Biochemist: A methionine at the very start of the target chain sits right in the binding site. The target is the transcription factor FapR from Exiguobacterium sp.: MRVPKKERQRLLQETIEHNPFIKDEELSKQFSVSIQTIRLDRMELKIPEVRERIKHVASEHLDEVKSLSMSEVIGDMIDLKLDDSAISVLDIEKEHVFSRNEIARGHVLFAQANSLAVALINDELALTTKADIRFSRQVHLGERVVAKARVMKLRGDGRTDVTVESYVGEECVFDGDFTIYRRGEEEQA

The binder is a nanobody, starting from this sequence: QWQLVESGGGLVQAGGSLRLSCTASGFLSDFGIVGWYRQTAGNEREWVAFITGLGPTAYADSVKGRFTISRDNAKNTVYLQMNSLKPEDTAVYYCAAERILNPDSGEVVDYWGQGTPVTVSS

The two are predicted to dock like this:
């Protein structure tokens, strides 16, 4: 059974419009074509990768990041309230895992959490000075990690205490307590 | 084993309507795309309509606006509502479903029904 390319591409575009977060692997299943065919179709249709589609949907719910560029955030920021809370999403792909067992490397989970904690700070100067972290479960290729950061305490001495908890589904896989140094507003002339 | 069984074919006058049904012996939700083909004497099978698991539909130009495809996963059934039938719609209509076995290679398995004849008299 073969769907004409023109009709497959029209159906593909319509499917993504109704389900913007759908991955190429699911599209491969839905259309019964290889993942490579899905990627070529998206290229011809100028449909970005799922990561970029997530960013577009989330753009109306974000404060403006001050402490780093958006390209320095590990994962995709979907909510940001400066000095309050933030959420990012990271899909675990081949570059994130050990090749032999497809388990996510610990520094990847740390990088997502730490970059989110830094991005949360309402100051151009934000530096992690301490982190106390725990890995609670292995994370595998294809899993989606949701990191949730919260400010626990704004100190008057230029430090902010941030807690990050990372989830796969409802299961906590990583948590950390971060101390972020920041320059107070009174230091700016 | 997967089987597809068509029904609802027959003889109808031009301008009339028929509803074809295709019932699967297993879970239709296991397939992404299900569709209808037709074959006239001396010709290759041609596609008529497709429906995806998520709802979007596609139609051949010759049937757009006259035919409607739908699926009911709870009943494991796909329907083809054929309205404003013309003599040129006379064919054997086949139901087909496709499932990908290997997303990297693109290896698929196809299932086809036995066909149901439709004759549209002038």

How do they meet?

Structural biologist: Numbering sequentially along each chain, FapR's Met1 lies among binder residues including Ile33, Tyr37, Ala96 and Trp112. The binder's CDR2 loop faces the target helix carrying Leu11, while CDR3 follows target residues Lys29 to Ile35. All structures here are computed, and each effect reflects how a prediction model rates the interface, with nothing measured.

Biochemist: What does A97V do?

Structural biologist: Ala97, in CDR3, only grazes the target's Met1. The prediction is essentially unchanged, so the parent sequence, meaning the best design so far, stays. Valine is just as peripheral, which probably leaves its extra carbons little to do.

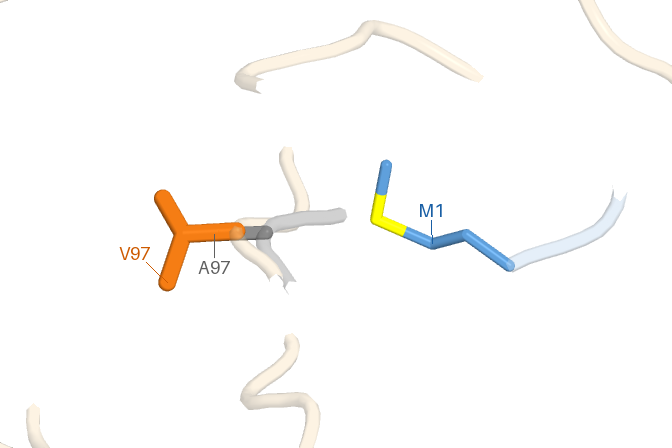
A97V beside target Met1, with the old side chain gray, the new one orange and the target blue. In every panel, a dashed line is a polar contact in that particular model; only those that persist from model to model count as bonds in the text.

Biochemist: And A96Y, I100N and V108Q together?

Structural biologist: Ala96 rests against FapR's Met1, Ile100 against its Lys29, Ser32 and Val33, and Val108 against its Ser32. This step is a predicted loss, with no reliable placement of the binder. Crowding or lost nonpolar packing could be responsible, but the mutations can't be separated.

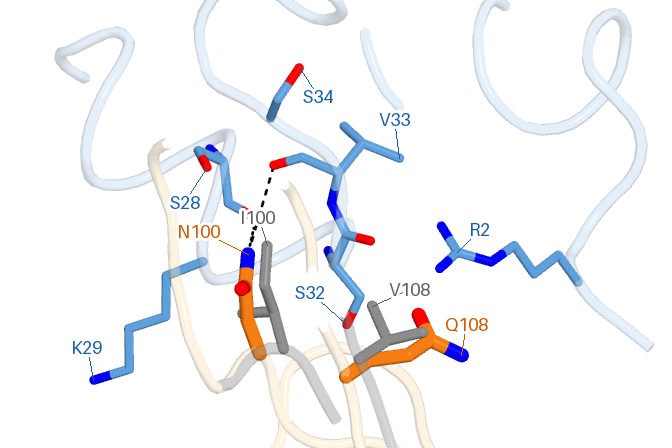
I100N and V108Q with target residues including Lys29, Ser32 and Val33.

Biochemist: What about I33L, A58V and I100V?

Structural biologist: Ile33 contacts the target's Met1, Val3 and Phe31 and shares a backbone hydrogen bond with its Gln30. Ala58 meets target Leu11, and Ile100 covers the patch just described. A loss is predicted. The new arrangement is uncertain, though the result suggests that shape matters even among nonpolar side chains.

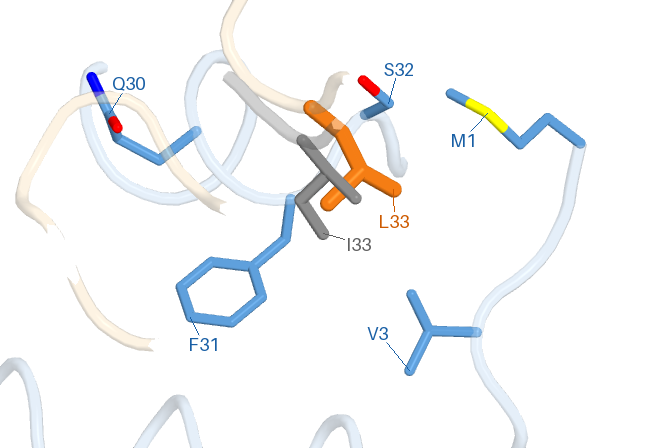
I33L with target Met1, Val3, Gln30, Phe31 and Ser32.

Biochemist: How does P103L fare?

Structural biologist: Pro103, in CDR3, lies against FapR's Ile35, and their backbones are hydrogen bonded. There is a slight predicted gain, so P103L enters the parent sequence. Leucine keeps both interactions and reaches target Glu25 and Lys29, plausibly benefiting from the nonpolar stems of those charged side chains.

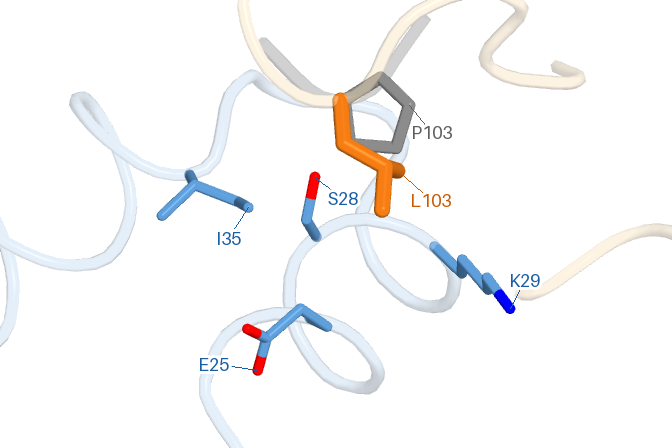
P103L with target Glu25, Ser28, Lys29 and Ile35.

Biochemist: What happens with P56A?

Structural biologist: Pro56, in CDR2, leans on target Glu14. The prediction holds level, and the mutation is set aside. Alanine only brushes the target's Leu11, Glu14 and Thr15, so the proline's contact seems dispensable.

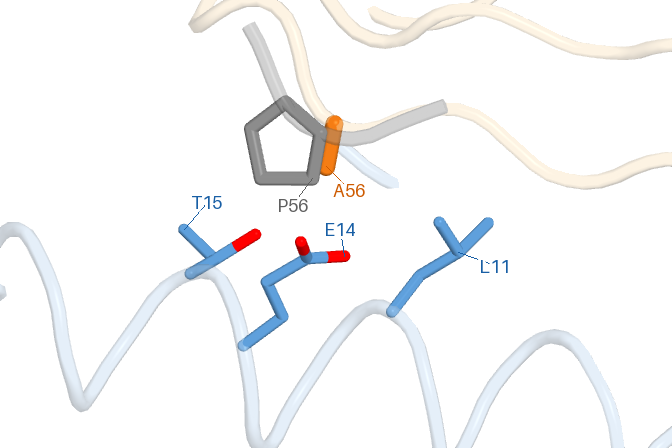
P56A with target Leu11, Glu14 and Thr15.

Biochemist: And G32Y, in CDR1?

Structural biologist: Gly32 makes marginal contact with FapR's Lys29 and Gln30. The predicted loss is large, and no dependable binding arrangement emerges. The loop may need glycine's small size or backbone freedom, but the contacts can't settle that.

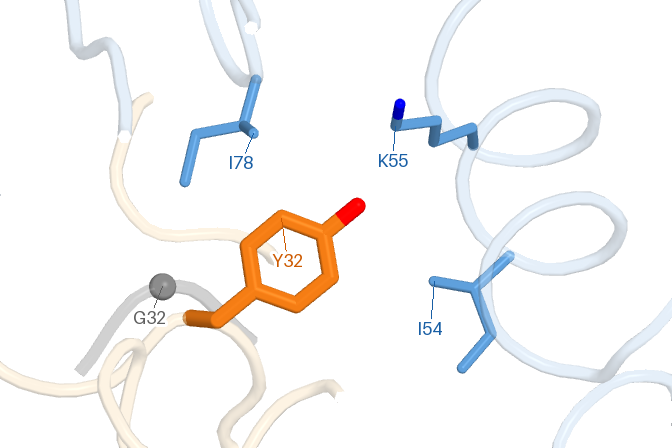
G32Y with target Ile54, Lys55 and Ile78, the old binder superimposed on the new pose.

Biochemist: What comes of combining G32H, I33L and T57I?

Structural biologist: Gly32 and Ile33 sit by target Gln30, and Thr57 uses its backbone to hydrogen bond with target Arg10. This brings a large predicted loss, with the binder's position unresolved. Replacing Gly32 is a reasonable suspect given the previous step, although I33L also appears in an earlier loss.

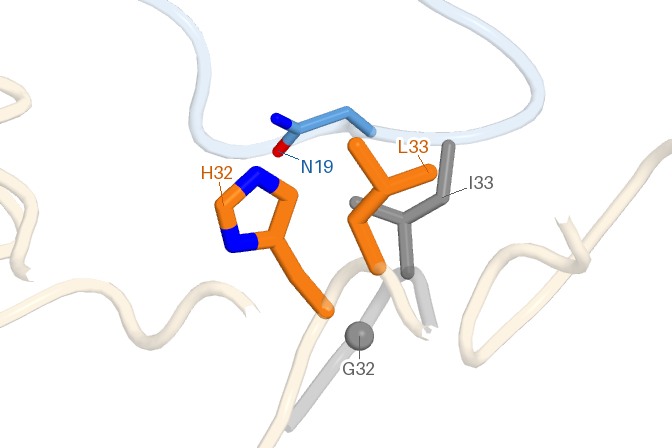
I33L and G32H with target Asn19, the old binder superimposed on the new pose.

Biochemist: How about I100Y, L103S and D104Q?

Structural biologist: Ile100 and Leu103 together cover target Glu25, Lys29, Ser32, Val33 and Ile35, while Asp104 skims its Ser34 and Ile35. The model predicts a large loss and offers no trustworthy contacts. Exchanging two aliphatic side chains for a bulky ring and a small polar group may spoil the fit of CDR3, though no single mutation can be blamed.

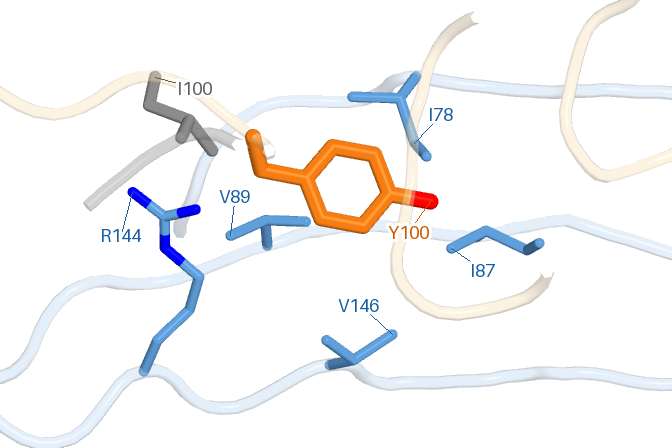
I100Y with target residues including Ile78, Ile87 and Val89, the old binder superimposed on the new pose.

Biochemist: What does T57E do?

Structural biologist: Thr57 has that backbone bond to FapR's Arg10. Neither gain nor loss is predicted, and threonine stays. Glutamate keeps the bond but forms no salt bridge with the arginine, which may be why the charge adds nothing.

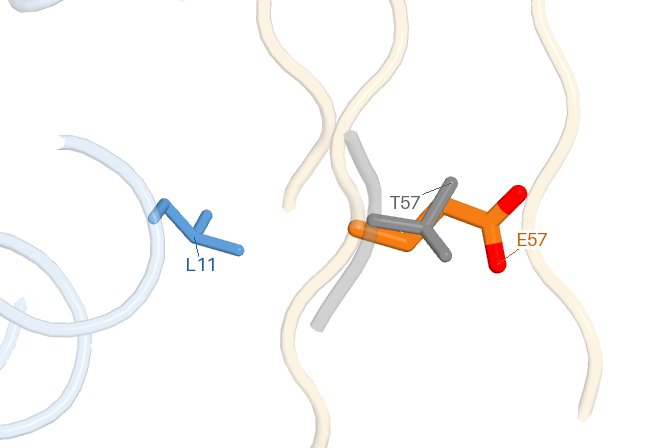
T57E with target Leu11.

Biochemist: And L103Q?

Structural biologist: Leu103 touches the target's Glu25, Lys29 and Ile35. The result is about even, so leucine remains. Glutamine retains the Lys29 and Ile35 contacts and hydrogen bonds to target Ser28 and the Glu25 backbone, while some contacts near the target's N-terminus drop away. This spot apparently accepts polar or nonpolar partners.

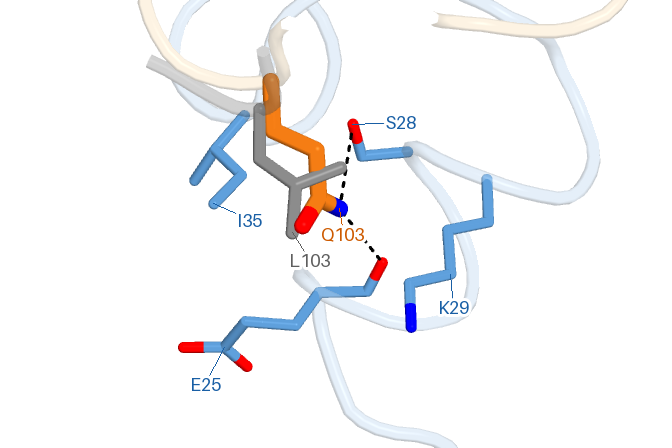
L103Q with target Glu25, Ser28, Lys29 and Ile35.

Biochemist: What about G53L, in CDR2?

Structural biologist: The backbone of Gly53 hydrogen bonds to target Gln30. The prediction hardly moves, and the parent sequence stands. Leucine lies against Gln30 instead, while the binder's Leu54 gives up packing there, so this looks like an even trade.

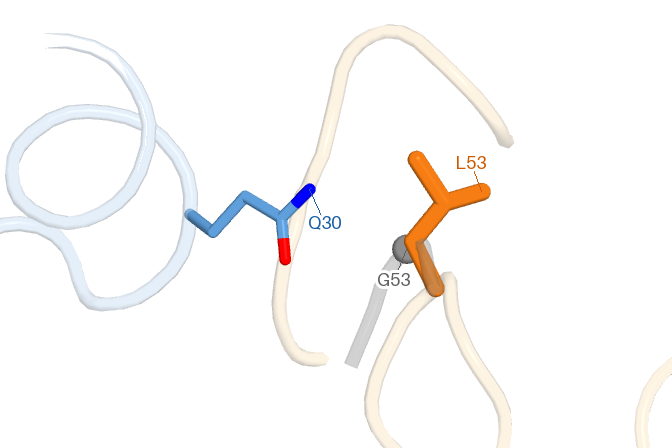
G53L with target Gln30.

Biochemist: How does T52I turn out?

Structural biologist: Thr52 is tucked against FapR's Leu11 and Phe31. It comes out as a predicted loss, and the model can't place the binder with confidence. Those nonpolar neighbours might seem to suit isoleucine, but perhaps space is short or the hydroxyl helps shape CDR2.

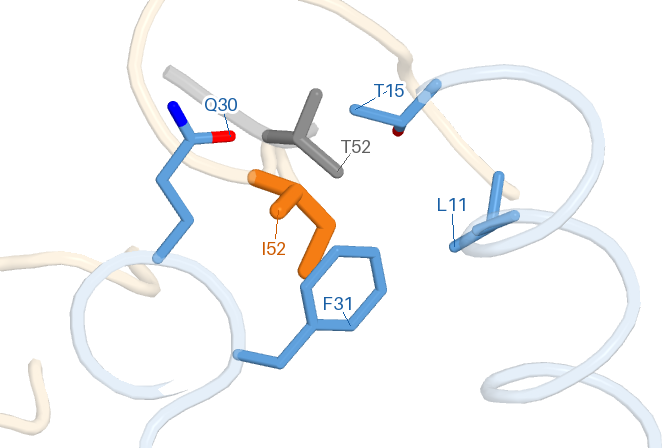
T52I with target Leu11, Thr15, Gln30 and Phe31.

Biochemist: And L54D?

Structural biologist: Leu54 rests on target Thr15 and Gln30. A slight predicted loss follows. Aspartate still touches Thr15 and hydrogen bonds to Gln30 and, through its backbone, to target His18, but the binder's Gly53 and Tyr37 lose hydrogen bonds. The new bonds may not repay the cost of stripping water from a charge.

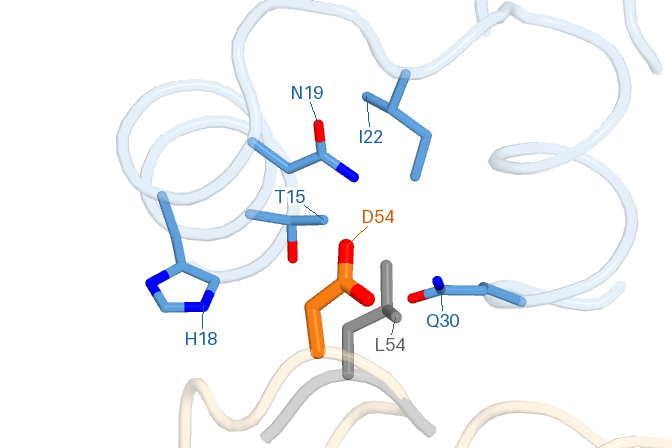
L54D with target residues including Thr15, His18 and Gln30.

Biochemist: What do P56L, E98K and L103P do together?

Structural biologist: Pro56 meets FapR's Glu14, Glu98 its Met1 and Ser32, and Leu103 its Glu25, Lys29 and Ile35. The step gives a predicted gain, and all three pass into the parent sequence. Leu56 settles on target Leu11 and Thr15, Lys98 adds a hydrogen bond to the Met1 backbone, and the restored Pro103 keeps Ile35. The backbones of binder Gly32 and Ile33 also bond to target Ser32. Since proline earlier trails leucine slightly at 103, the benefit probably comes from the nonpolar packing at 56, the lysine at 98, or both.

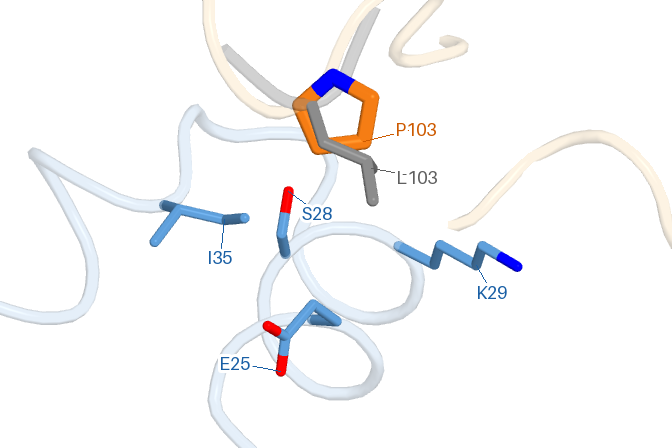
L103P with target Glu25, Ser28, Lys29 and Ile35.

Biochemist: What happens with D110E?

Structural biologist: Asp110, in CDR3, touches the target's Met1 and hydrogen bonds to its backbone. A gain is predicted, and Glu110 is carried forward. It makes the same kinds of contact, while the binder's Lys98 loses its bond to Met1. The longer side chain may sit more comfortably, but the contacts don't explain the gain.

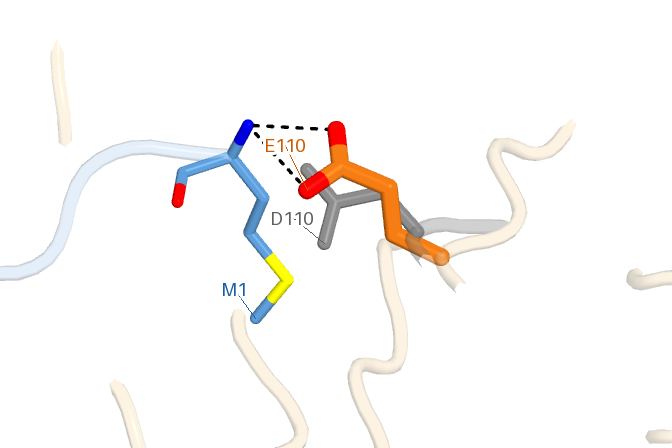
D110E with target Met1.

Biochemist: And E110I?

Structural biologist: Glu110 has both packing and a hydrogen bond with target Met1. The prediction is much the same, so glutamate stays. Isoleucine keeps only the packing, suggesting that neither the bond nor the charge is essential.

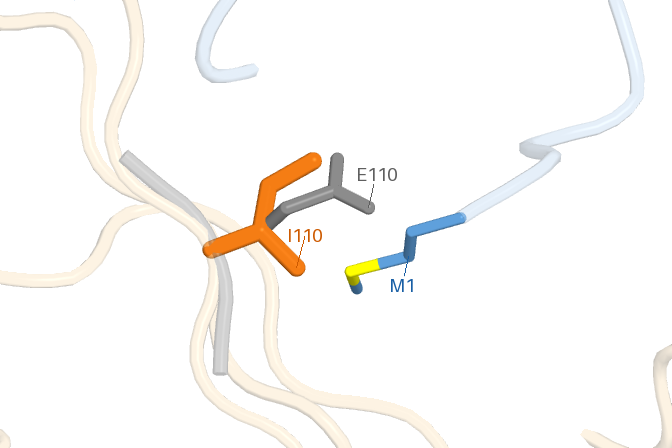
E110I with target Met1.

Biochemist: What about E110S?

Structural biologist: This replaces the same glutamate against FapR's Met1, with no appreciable predicted change, and isn't kept. Serine scarcely reaches Met1, but the binder's Lys98 regains its bond there and may compensate. With three unlike residues doing equally well, the earlier gain may owe more to removing aspartate than to adding glutamate.

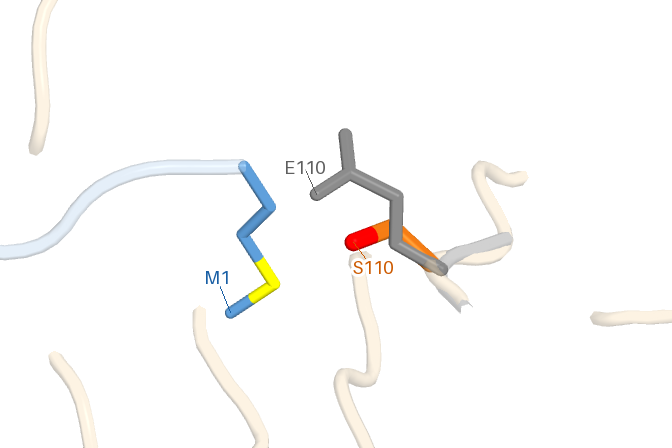
E110S with target Met1.

Biochemist: How does A96I fare?

Structural biologist: Ala96 sits directly against target Met1. Here the model predicts a large loss. Isoleucine still contacts Met1, but binder Ile33 no longer does, and binder Tyr37 loses its hydrogen bond to the target's Arg2 backbone. The branched side chain probably overfills the pocket and shifts the N-terminus.

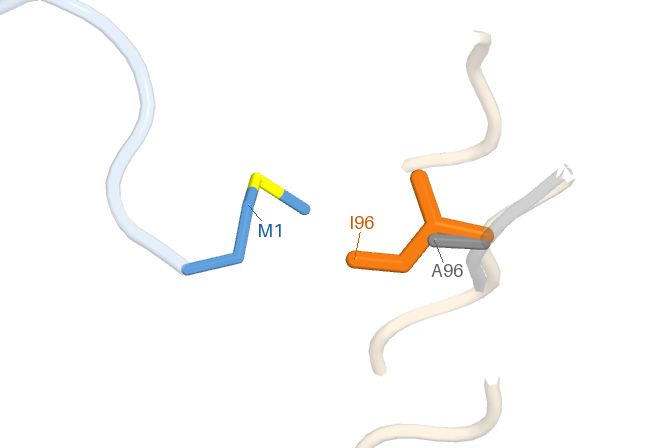
A96I with target Met1, the old binder superimposed on the new pose.

Biochemist: Which design is best overall?

Structural biologist: The one carrying P56L, E98K and D110E, a large predicted gain over the start, with an interface modelled at moderate confidence: QWQLVESGGGLVQAGGSLRLSCTASGFLSDFGIVGWYRQTAGNEREWVAFITGLGLTAYADSVKGRFTISRDNAKNTVYLQMNSLKPEDTAVYYCAAKRILNPDSGEVVEYWGQGTPVTVSS

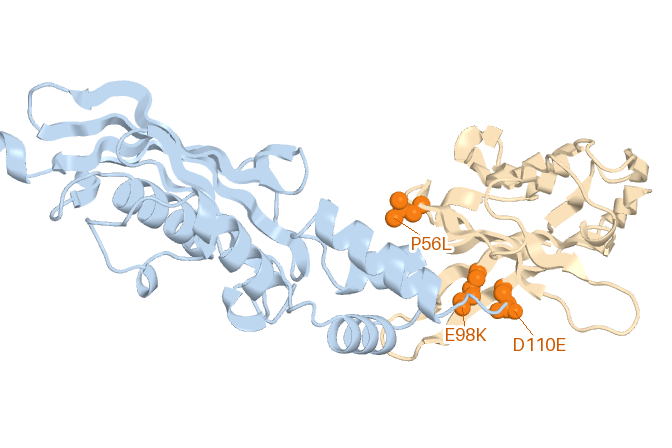
The whole final complex, with the target pale blue, the binder pale orange and side chains that differ from the start as orange spheres.

Biochemist: So what does this target want from a binder?

Structural biologist: The predictions favor a snug, largely nonpolar pocket for its Met1, lined by binder Ile33, Tyr37, Trp112 and a small Ala96. Beside it, binder position 110 does better with glutamate, isoleucine or serine than with aspartate. Leu56, on target Leu11, and Lys98, on target Met1 and Ser32, are favored as a pair. Binder position 103 bonds to target Ile35 through its backbone and accepts proline, leucine or glutamine.

They also favor keeping the binder's Gly32, Thr52 and Leu54, and more tentatively Ile33 and Ile100, which change only alongside other mutations. The things to avoid in the binder are bulk at 32 or 96, isoleucine at 52 and, more mildly, aspartate at 54.